A minibinder against the putative glyoxalase superfamily protein PhnB

Target, PhnB from the Bacteroidota/Chlorobiota group: MESLSPNFFVNNITETIEFYKLLGFNTIMTVPEEGVDYIWAMMSNGNVNLMFQTFESLGNELPEVTRTDGGSLLLYIKLKGIRDFFETIKDKVTILKGLEKTFYGATEFSIKDINGYVLTFAEDE

Starting binder, 63 residues: SRREELMAAFKRLADLYLKYRAEGDPKRARAFRAAMENFIAVMGDATEEDVEEARRILEELSQ

Predicted starting complex, target first:
Amino acid sequence: MESLSPNFFVNNITETIEFYKLLGFNTIMTVPEEGVDYIWAMMSNGNVNLMFQTFESLGNELPEVTRTDGGSLLLYIKLKGIRDFFETIKDKVTILKGLEKTFYGATEFSIKDINGYVLTFAEDE
Amino acid sequence: SRREELMAAFKRLADLYLKYRAEGDPKRARAFRAAMENFIAVMGDATEEDVEEARRILEELSQ
């Protein structure tokens, strides 16, 4: 395996872009390129690339993909400077679990994004 | 049309792939290549003709 780029299904691309900008992601591309009725976007932060797509634009493709908010997955995201990152965003997002140190030596916290997806951020000590 | 927008978007992804490949950024280039391959597979409005055109573009880029 060489890479992973999650494709999240959402109802509103513009609202999703604005949320992920709070997490430090930058927009790389949208479809359509202009306007406000986007069906797809790619965003990045360092080595992390995320794609977002509307449920509508998927249509009947991949019927095994659940058409509900949040799905049953969690993204585990490694970064540096987690305490400063947490302080920057903690009052802007839904915190599911606050900063804690795990027995295996990571500092972690978890959030729910605007679409119901769970993100856990972690830094190794 | 939607079909034209989808193929235009696919070609923009191809241009970004080629750009980052030429700039020597292989991680970003691979991300755009993967996005191209995924894009046509997940768009419900993509026709069989769109899929075939996307395959030709991907094959050309692999040369």

The site is a largely hydrophobic stretch of target strands, including Ile28, Met29, Val31, Ile39, Trp40 and Met42, bordered by polar residues such as Glu33, Gln53 and Ser57. The binder meets it mainly with its first two helices and the loop after the second. All structures and binding effects here are computed predictions, not experimental findings.

Each variant is compared with the template, the best design so far. Mutations are always in the binder, and the partners they contact belong to the target.

With Arg12→Asp/Val42→Thr, predicted affinity falls. In the template, Arg12 on helix 1 lies against Met29, hydrogen bonds to the Thr30 backbone and forms a salt bridge with Glu33, while Val42 on helix 2 meets Gln53. The variant has no reliable pose. Aspartate may be repelled by Glu33, but the two effects cannot be separated.

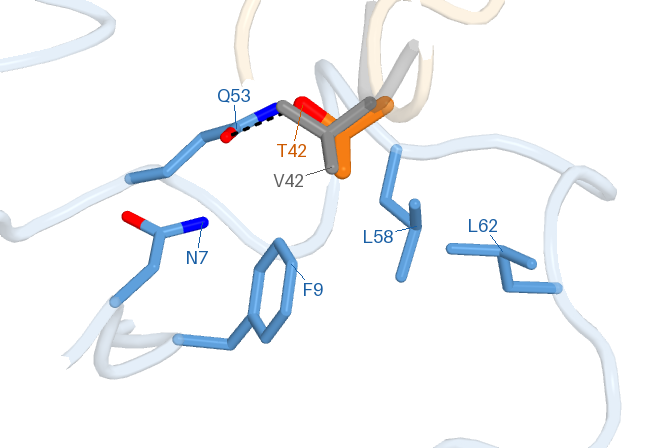
Val42→Thr near target Asn7, Phe9, Gln53, Leu58 and Leu62, with the old side chain gray, the new one orange and target residues blue. Throughout, dashed lines are the polar contacts of just the one model drawn; the discussion ignores those that don't recur across predictions.

Leu6→Ile strengthens the modelled interaction and becomes the template. Both side chains only graze Ile39 from helix 1, so the contacts do not explain the gain.

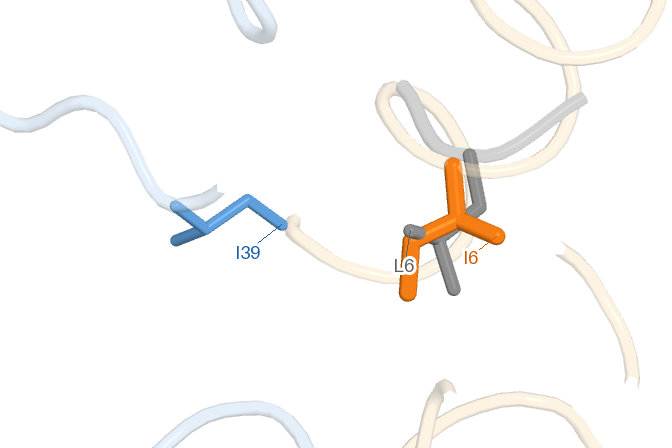
Leu6→Ile beside target Ile39.

Under Leu13→Ala/Asn38→Gln/Ala41→Arg, predicted affinity falls sharply, and no dependable pose emerges. Leu13 rests on Met29 in the template, while on helix 2 Asn38 brushes Asn7 and Met51, and Ala41 brushes Glu61. Removing hydrophobic cover from Met29 is one plausible cause among the three changes.

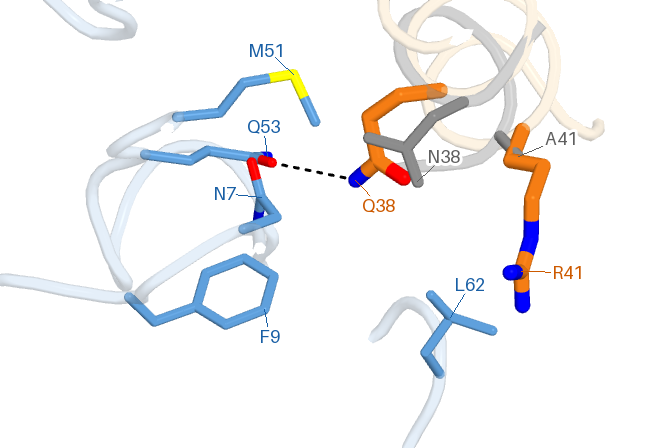
Asn38→Gln and Ala41→Arg with target Asn7, Phe9, Met51, Gln53 and Leu62.

Ala31→Ile raises predicted affinity. From helix 2, alanine scarcely reaches Met42 and Asn49, whereas isoleucine packs against both. The larger nonpolar group probably fills unused space, and it is carried forward.

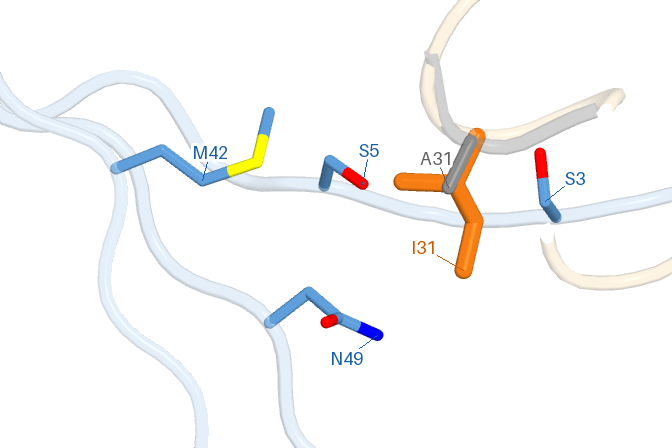
Ala31→Ile with target Ser3, Ser5, Met42 and Asn49.

Glu5→Asp/Arg12→Val/Gly44→Ala leaves the modelled interaction about the same, and the template stands. Asp5 still lies on Pro32, loop residue 44 keeps its backbone hydrogen bond to Ser57, and Ile6 settles onto Ile39. Val12 retains Met29 but gives up Thr30 and Glu33, which suggests that the salt bridge is dispensable, at least in this combination.

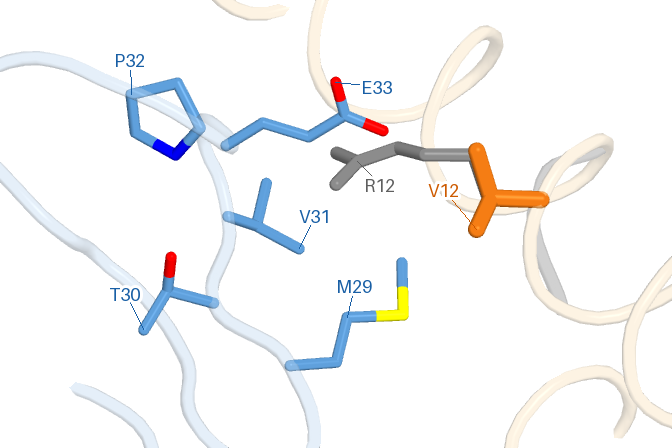
Arg12→Val beside target Met29, Thr30, Val31, Pro32 and Glu33.

Gly44→Ser also has little effect on predicted affinity and is not kept. Serine preserves the main-chain link to Ser57 and adds a hydrogen bond to that residue's backbone, while Ile6 again closes on Ile39. The new bond may merely replace one to water.

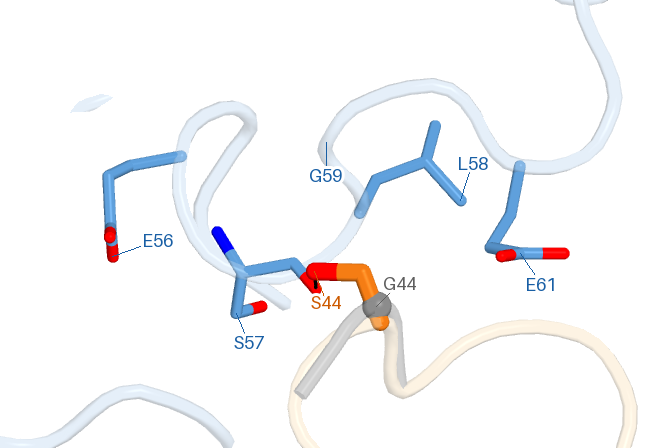
Gly44→Ser near target Glu56, Ser57, Leu58, Gly59 and Glu61.

The modelled interaction gets much weaker with Arg2→Tyr/Ile31→Glu/Ala35→Gly, for which the binder cannot be placed with confidence. In the template, Arg2 near the N terminus contacts Ile39 and pairs with Glu56, Ile31 covers Met42 and Asn49, and Ala35 lightly touches Met42 and Met51. A charge beside Met42 and a helix-destabilizing glycine could each be costly.

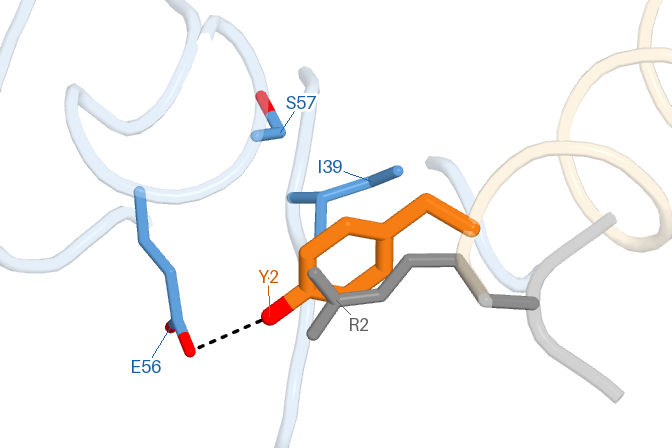
Arg2→Tyr with target Ile39, Glu56 and Ser57.

Ile31→Ser lowers predicted affinity. Serine hydrogen bonds to Asn49 but loses the packing against that residue and Met42. Nonpolar bulk appears to be worth more here than a polar bond.

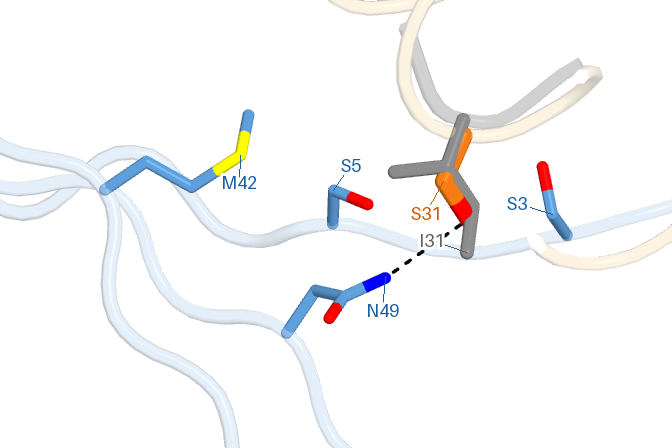
Ile31→Ser with target Ser3, Ser5, Met42 and Asn49.

Asn38→Ile likewise weakens the modelled interaction. The asparagine's light contacts with Asn7 and Met51 disappear, and binder Val42 leaves Leu58. A branched hydrocarbon seems poorly suited to this partly polar spot.

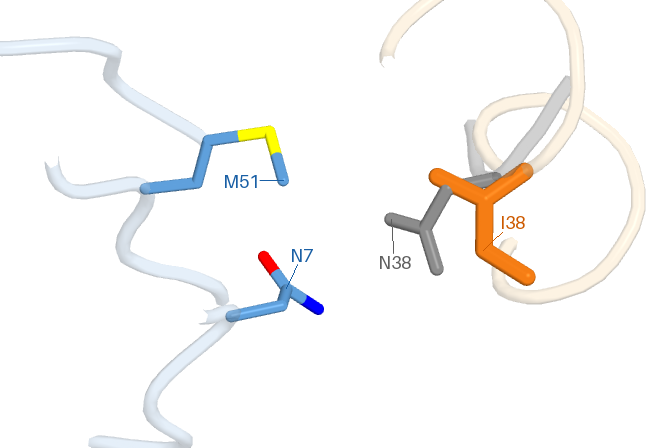
Asn38→Ile near target Asn7 and Met51.

For Arg2→Tyr/Arg30→Glu/Ala54→Met, predicted affinity rises, and all three mutations enter the template. Tyr2 gives up the Glu56 salt bridge but lies across Pro32 and Ile39 and hydrogen bonds to the Asp37 backbone. Position 30 on helix 2 draws back from target Glu2, and position 54 on helix 3 has no lasting contact in either form. Elsewhere, Ile6 packs against Ile39 and Asn38 against Met51, while Arg12 loses its bond to Thr30. Tyrosine offers the most visible explanation, though it is not tested alone.

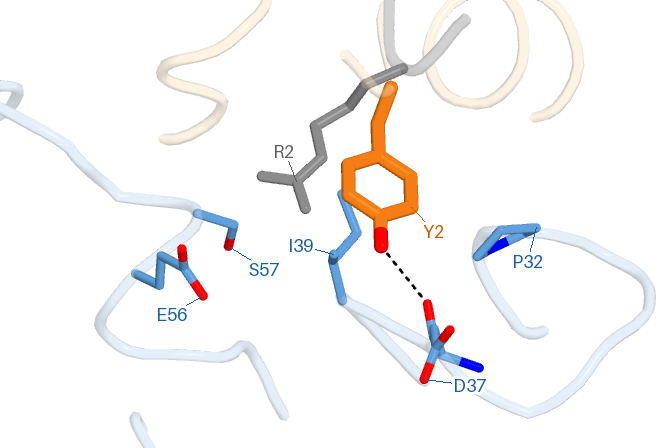
Arg2→Tyr among target Pro32, Asp37, Ile39, Glu56 and Ser57.

Asn38→His brings predicted affinity down. Histidine keeps the contact with Met51 and adds packing and a hydrogen bond at Asn7, so the contacts alone do not account for the loss.

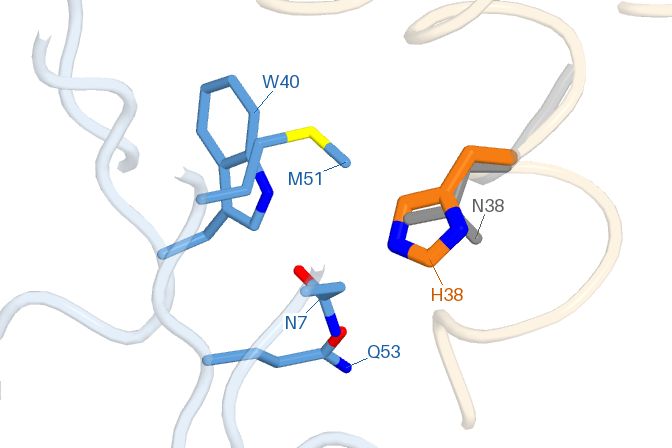
Asn38→His with target Asn7, Trp40, Met51 and Gln53.

Ile6→Thr/Leu13→Ile/Phe39→Leu makes the modelled interaction far weaker. Thr6 only skims Val31 and Ile39, where isoleucine sat firmly on Ile39. On helix 2, Phe39 spans Val31 and Trp40, but leucine reaches only Trp40, and binder Met43 also loses Gln53. Ile13 holds Met29 and, like Ala35, gains Trp40, yet this apparently cannot offset the thinner packing elsewhere.

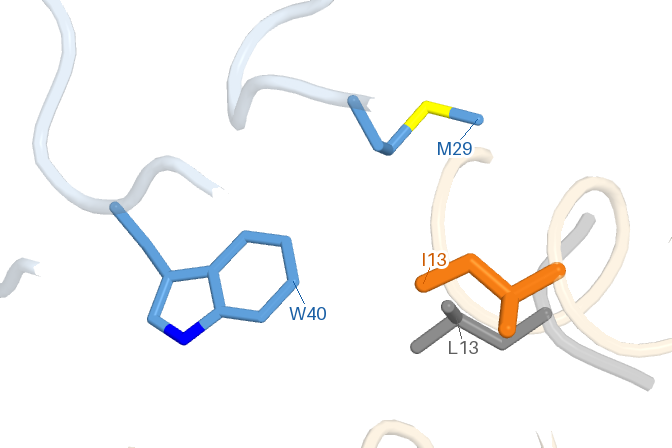
Leu13→Ile beside target Met29 and Trp40.

Predicted affinity drops steeply with Tyr2→Arg/Phe39→Tyr. Arg2 recovers Glu56 at the expense of Pro32 and Asp37. Tyr39 still touches Val31 and Trp40, but binder Ile31, Asn38 and Met43 lose packing on Met42, Met51 and Gln53, respectively. Arg12 and Asn38 gain hydrogen bonds, while binder Asp45 comes close to the like charge of Glu56. The added hydroxyl may unsettle helix 2, although the reversion at position 2 could share the cost.

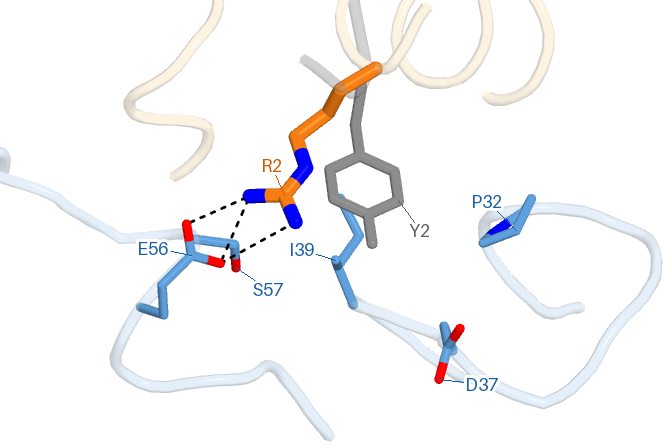
Tyr2→Arg among target Pro32, Asp37, Ile39, Glu56 and Ser57.

Glu5→Arg/Arg12→Asn greatly weakens the modelled interaction and leaves the pose uncertain. The template's Glu5 lies on Pro32, and its Arg12 engages Met29 and Glu33. Asparagine, like aspartate, may lack the nonpolar surface that arginine and valine offer Met29, but the charge reversal at position 5 could also matter.

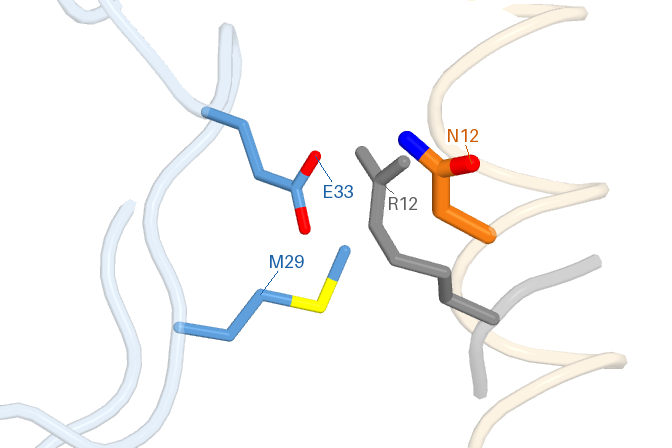
Arg12→Asn near target Met29 and Glu33.

Ala34→Asp/Val42→Ala increases predicted affinity, and the pair is carried forward. Where Ala34 on helix 2 made no steady contact, aspartate hydrogen bonds to Ser3 and Ser5, whose hydroxyls suit a carboxylate. Ala42 sheds packing on Gln53 and Leu58 but keeps the backbone bond to Gln53. Binder Ala35 now meets Trp40, and Asn38 packs and hydrogen bonds at Asn7. Either mutation, or both, may help seat the helix.

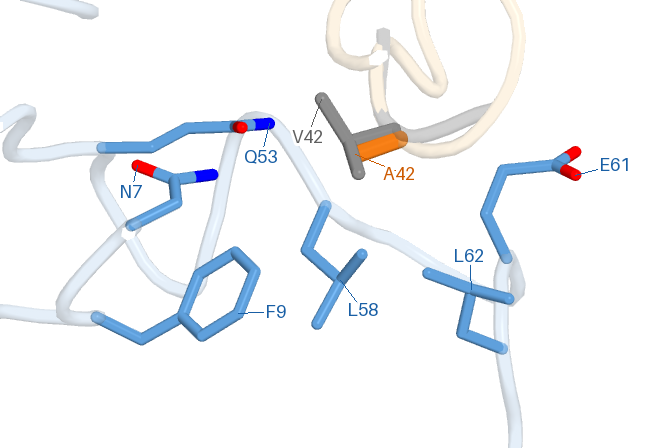
Val42→Ala with target Asn7, Phe9, Gln53, Leu58, Glu61 and Leu62.

With Asp34→Ser/Phe39→Leu, the modelled interaction gets much weaker. Ser34 loses the hydrogen bonds and hardly reaches Ser3, while Leu39 again misses Val31. The following loop also lets go, with Met43 losing Trp40 and Gln53, and Gly44 losing Ser57. Both shortened side chains may contribute to loosening helix 2.

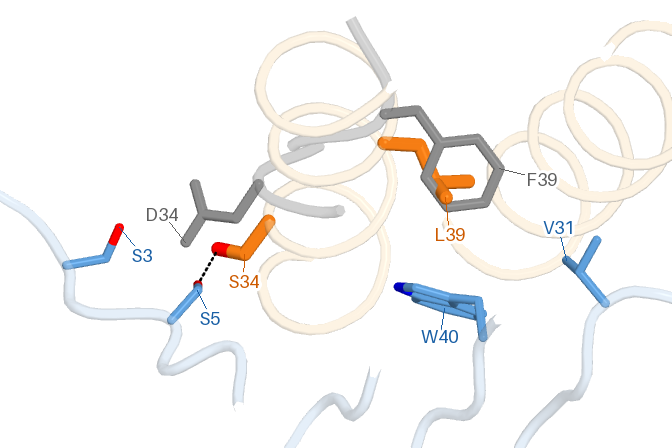
Asp34→Ser and Phe39→Leu with target Ser3, Ser5, Val31 and Trp40.

Predicted affinity is essentially unchanged by Ala41→Gln, so alanine stays. Either residue makes only glancing contact with Glu61 and Leu62, as would fit a position at the rim.

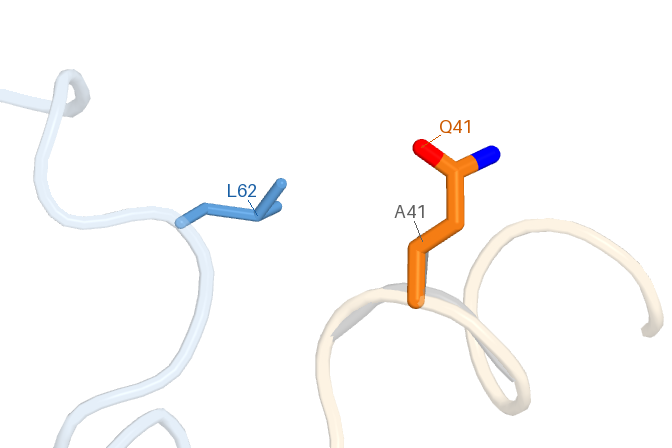
Ala41→Gln beside target Leu62.

Tyr2→Ser/Phe39→Tyr causes a large fall in predicted affinity. Serine loses the hold on Pro32, Asp37 and Ile39. Tyr39 keeps Trp40 but not Val31, which binder Ala9 now contacts. Both the missing ring and the extra hydroxyl are plausible causes.

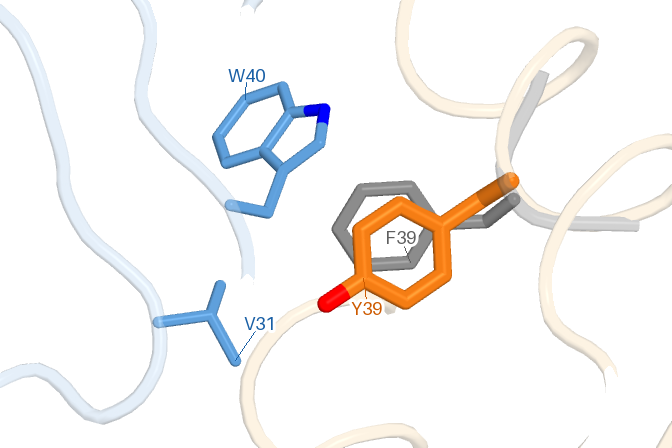
Phe39→Tyr with target Val31 and Trp40.

The best design overall is the template established by Ala34→Asp/Val42→Ala. It carries Arg2→Tyr/Leu6→Ile/Arg30→Glu/Ala31→Ile/Ala34→Asp/Val42→Ala/Ala54→Met, has a confidently modelled interface, and is predicted to bind far more strongly than the starting binder.

Final binder: SYREEIMAAFKRLADLYLKYRAEGDPKRAEIFRDAMENFIAAMGDATEEDVEEMRRILEELSQ

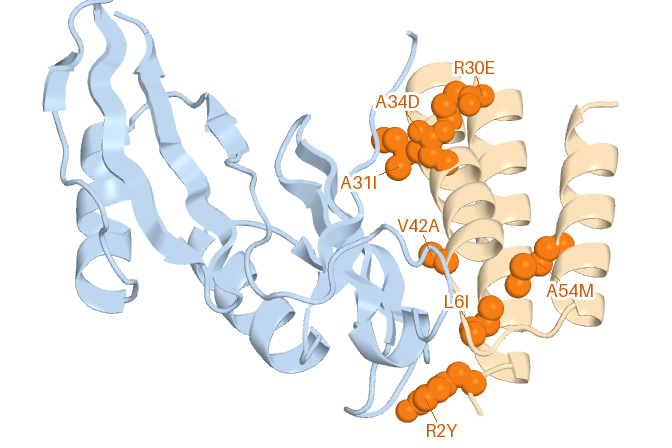
The final complex, with the target pale blue, the binder pale orange and side chains that differ from the start as orange spheres.

The predictions favor a binder that covers the target's hydrophobic strands with closely fitted nonpolar groups: Ile31 on Met42, Phe32 on Ile28 and Met42, Phe39 across Val31 and Trp40, Met43 on Trp40, Leu13 on Met29 and Ile6 on Ile39. Around these, they favor an aromatic Tyr2 over Pro32 and Ile39, a carboxylate at position 34 facing Ser3 and Ser5, the small amide of Asn38 beside Asn7, and backbone bonds from positions 42 and 44 to Gln53 and Ser57. Position 12 appears to need some nonpolar surface for Met29, while positions 41 and 44 tolerate modest changes.

Single mutations argue against serine at position 31 and against isoleucine or histidine at 38. Combined mutations, with less certainty, argue against leucine or tyrosine at 39, short polar residues at 12, glutamate at 31, and trimming the side chains at 2, 13 or 34. In these models, an added hydrogen bond does not by itself make a better design, especially when it costs hydrophobic packing.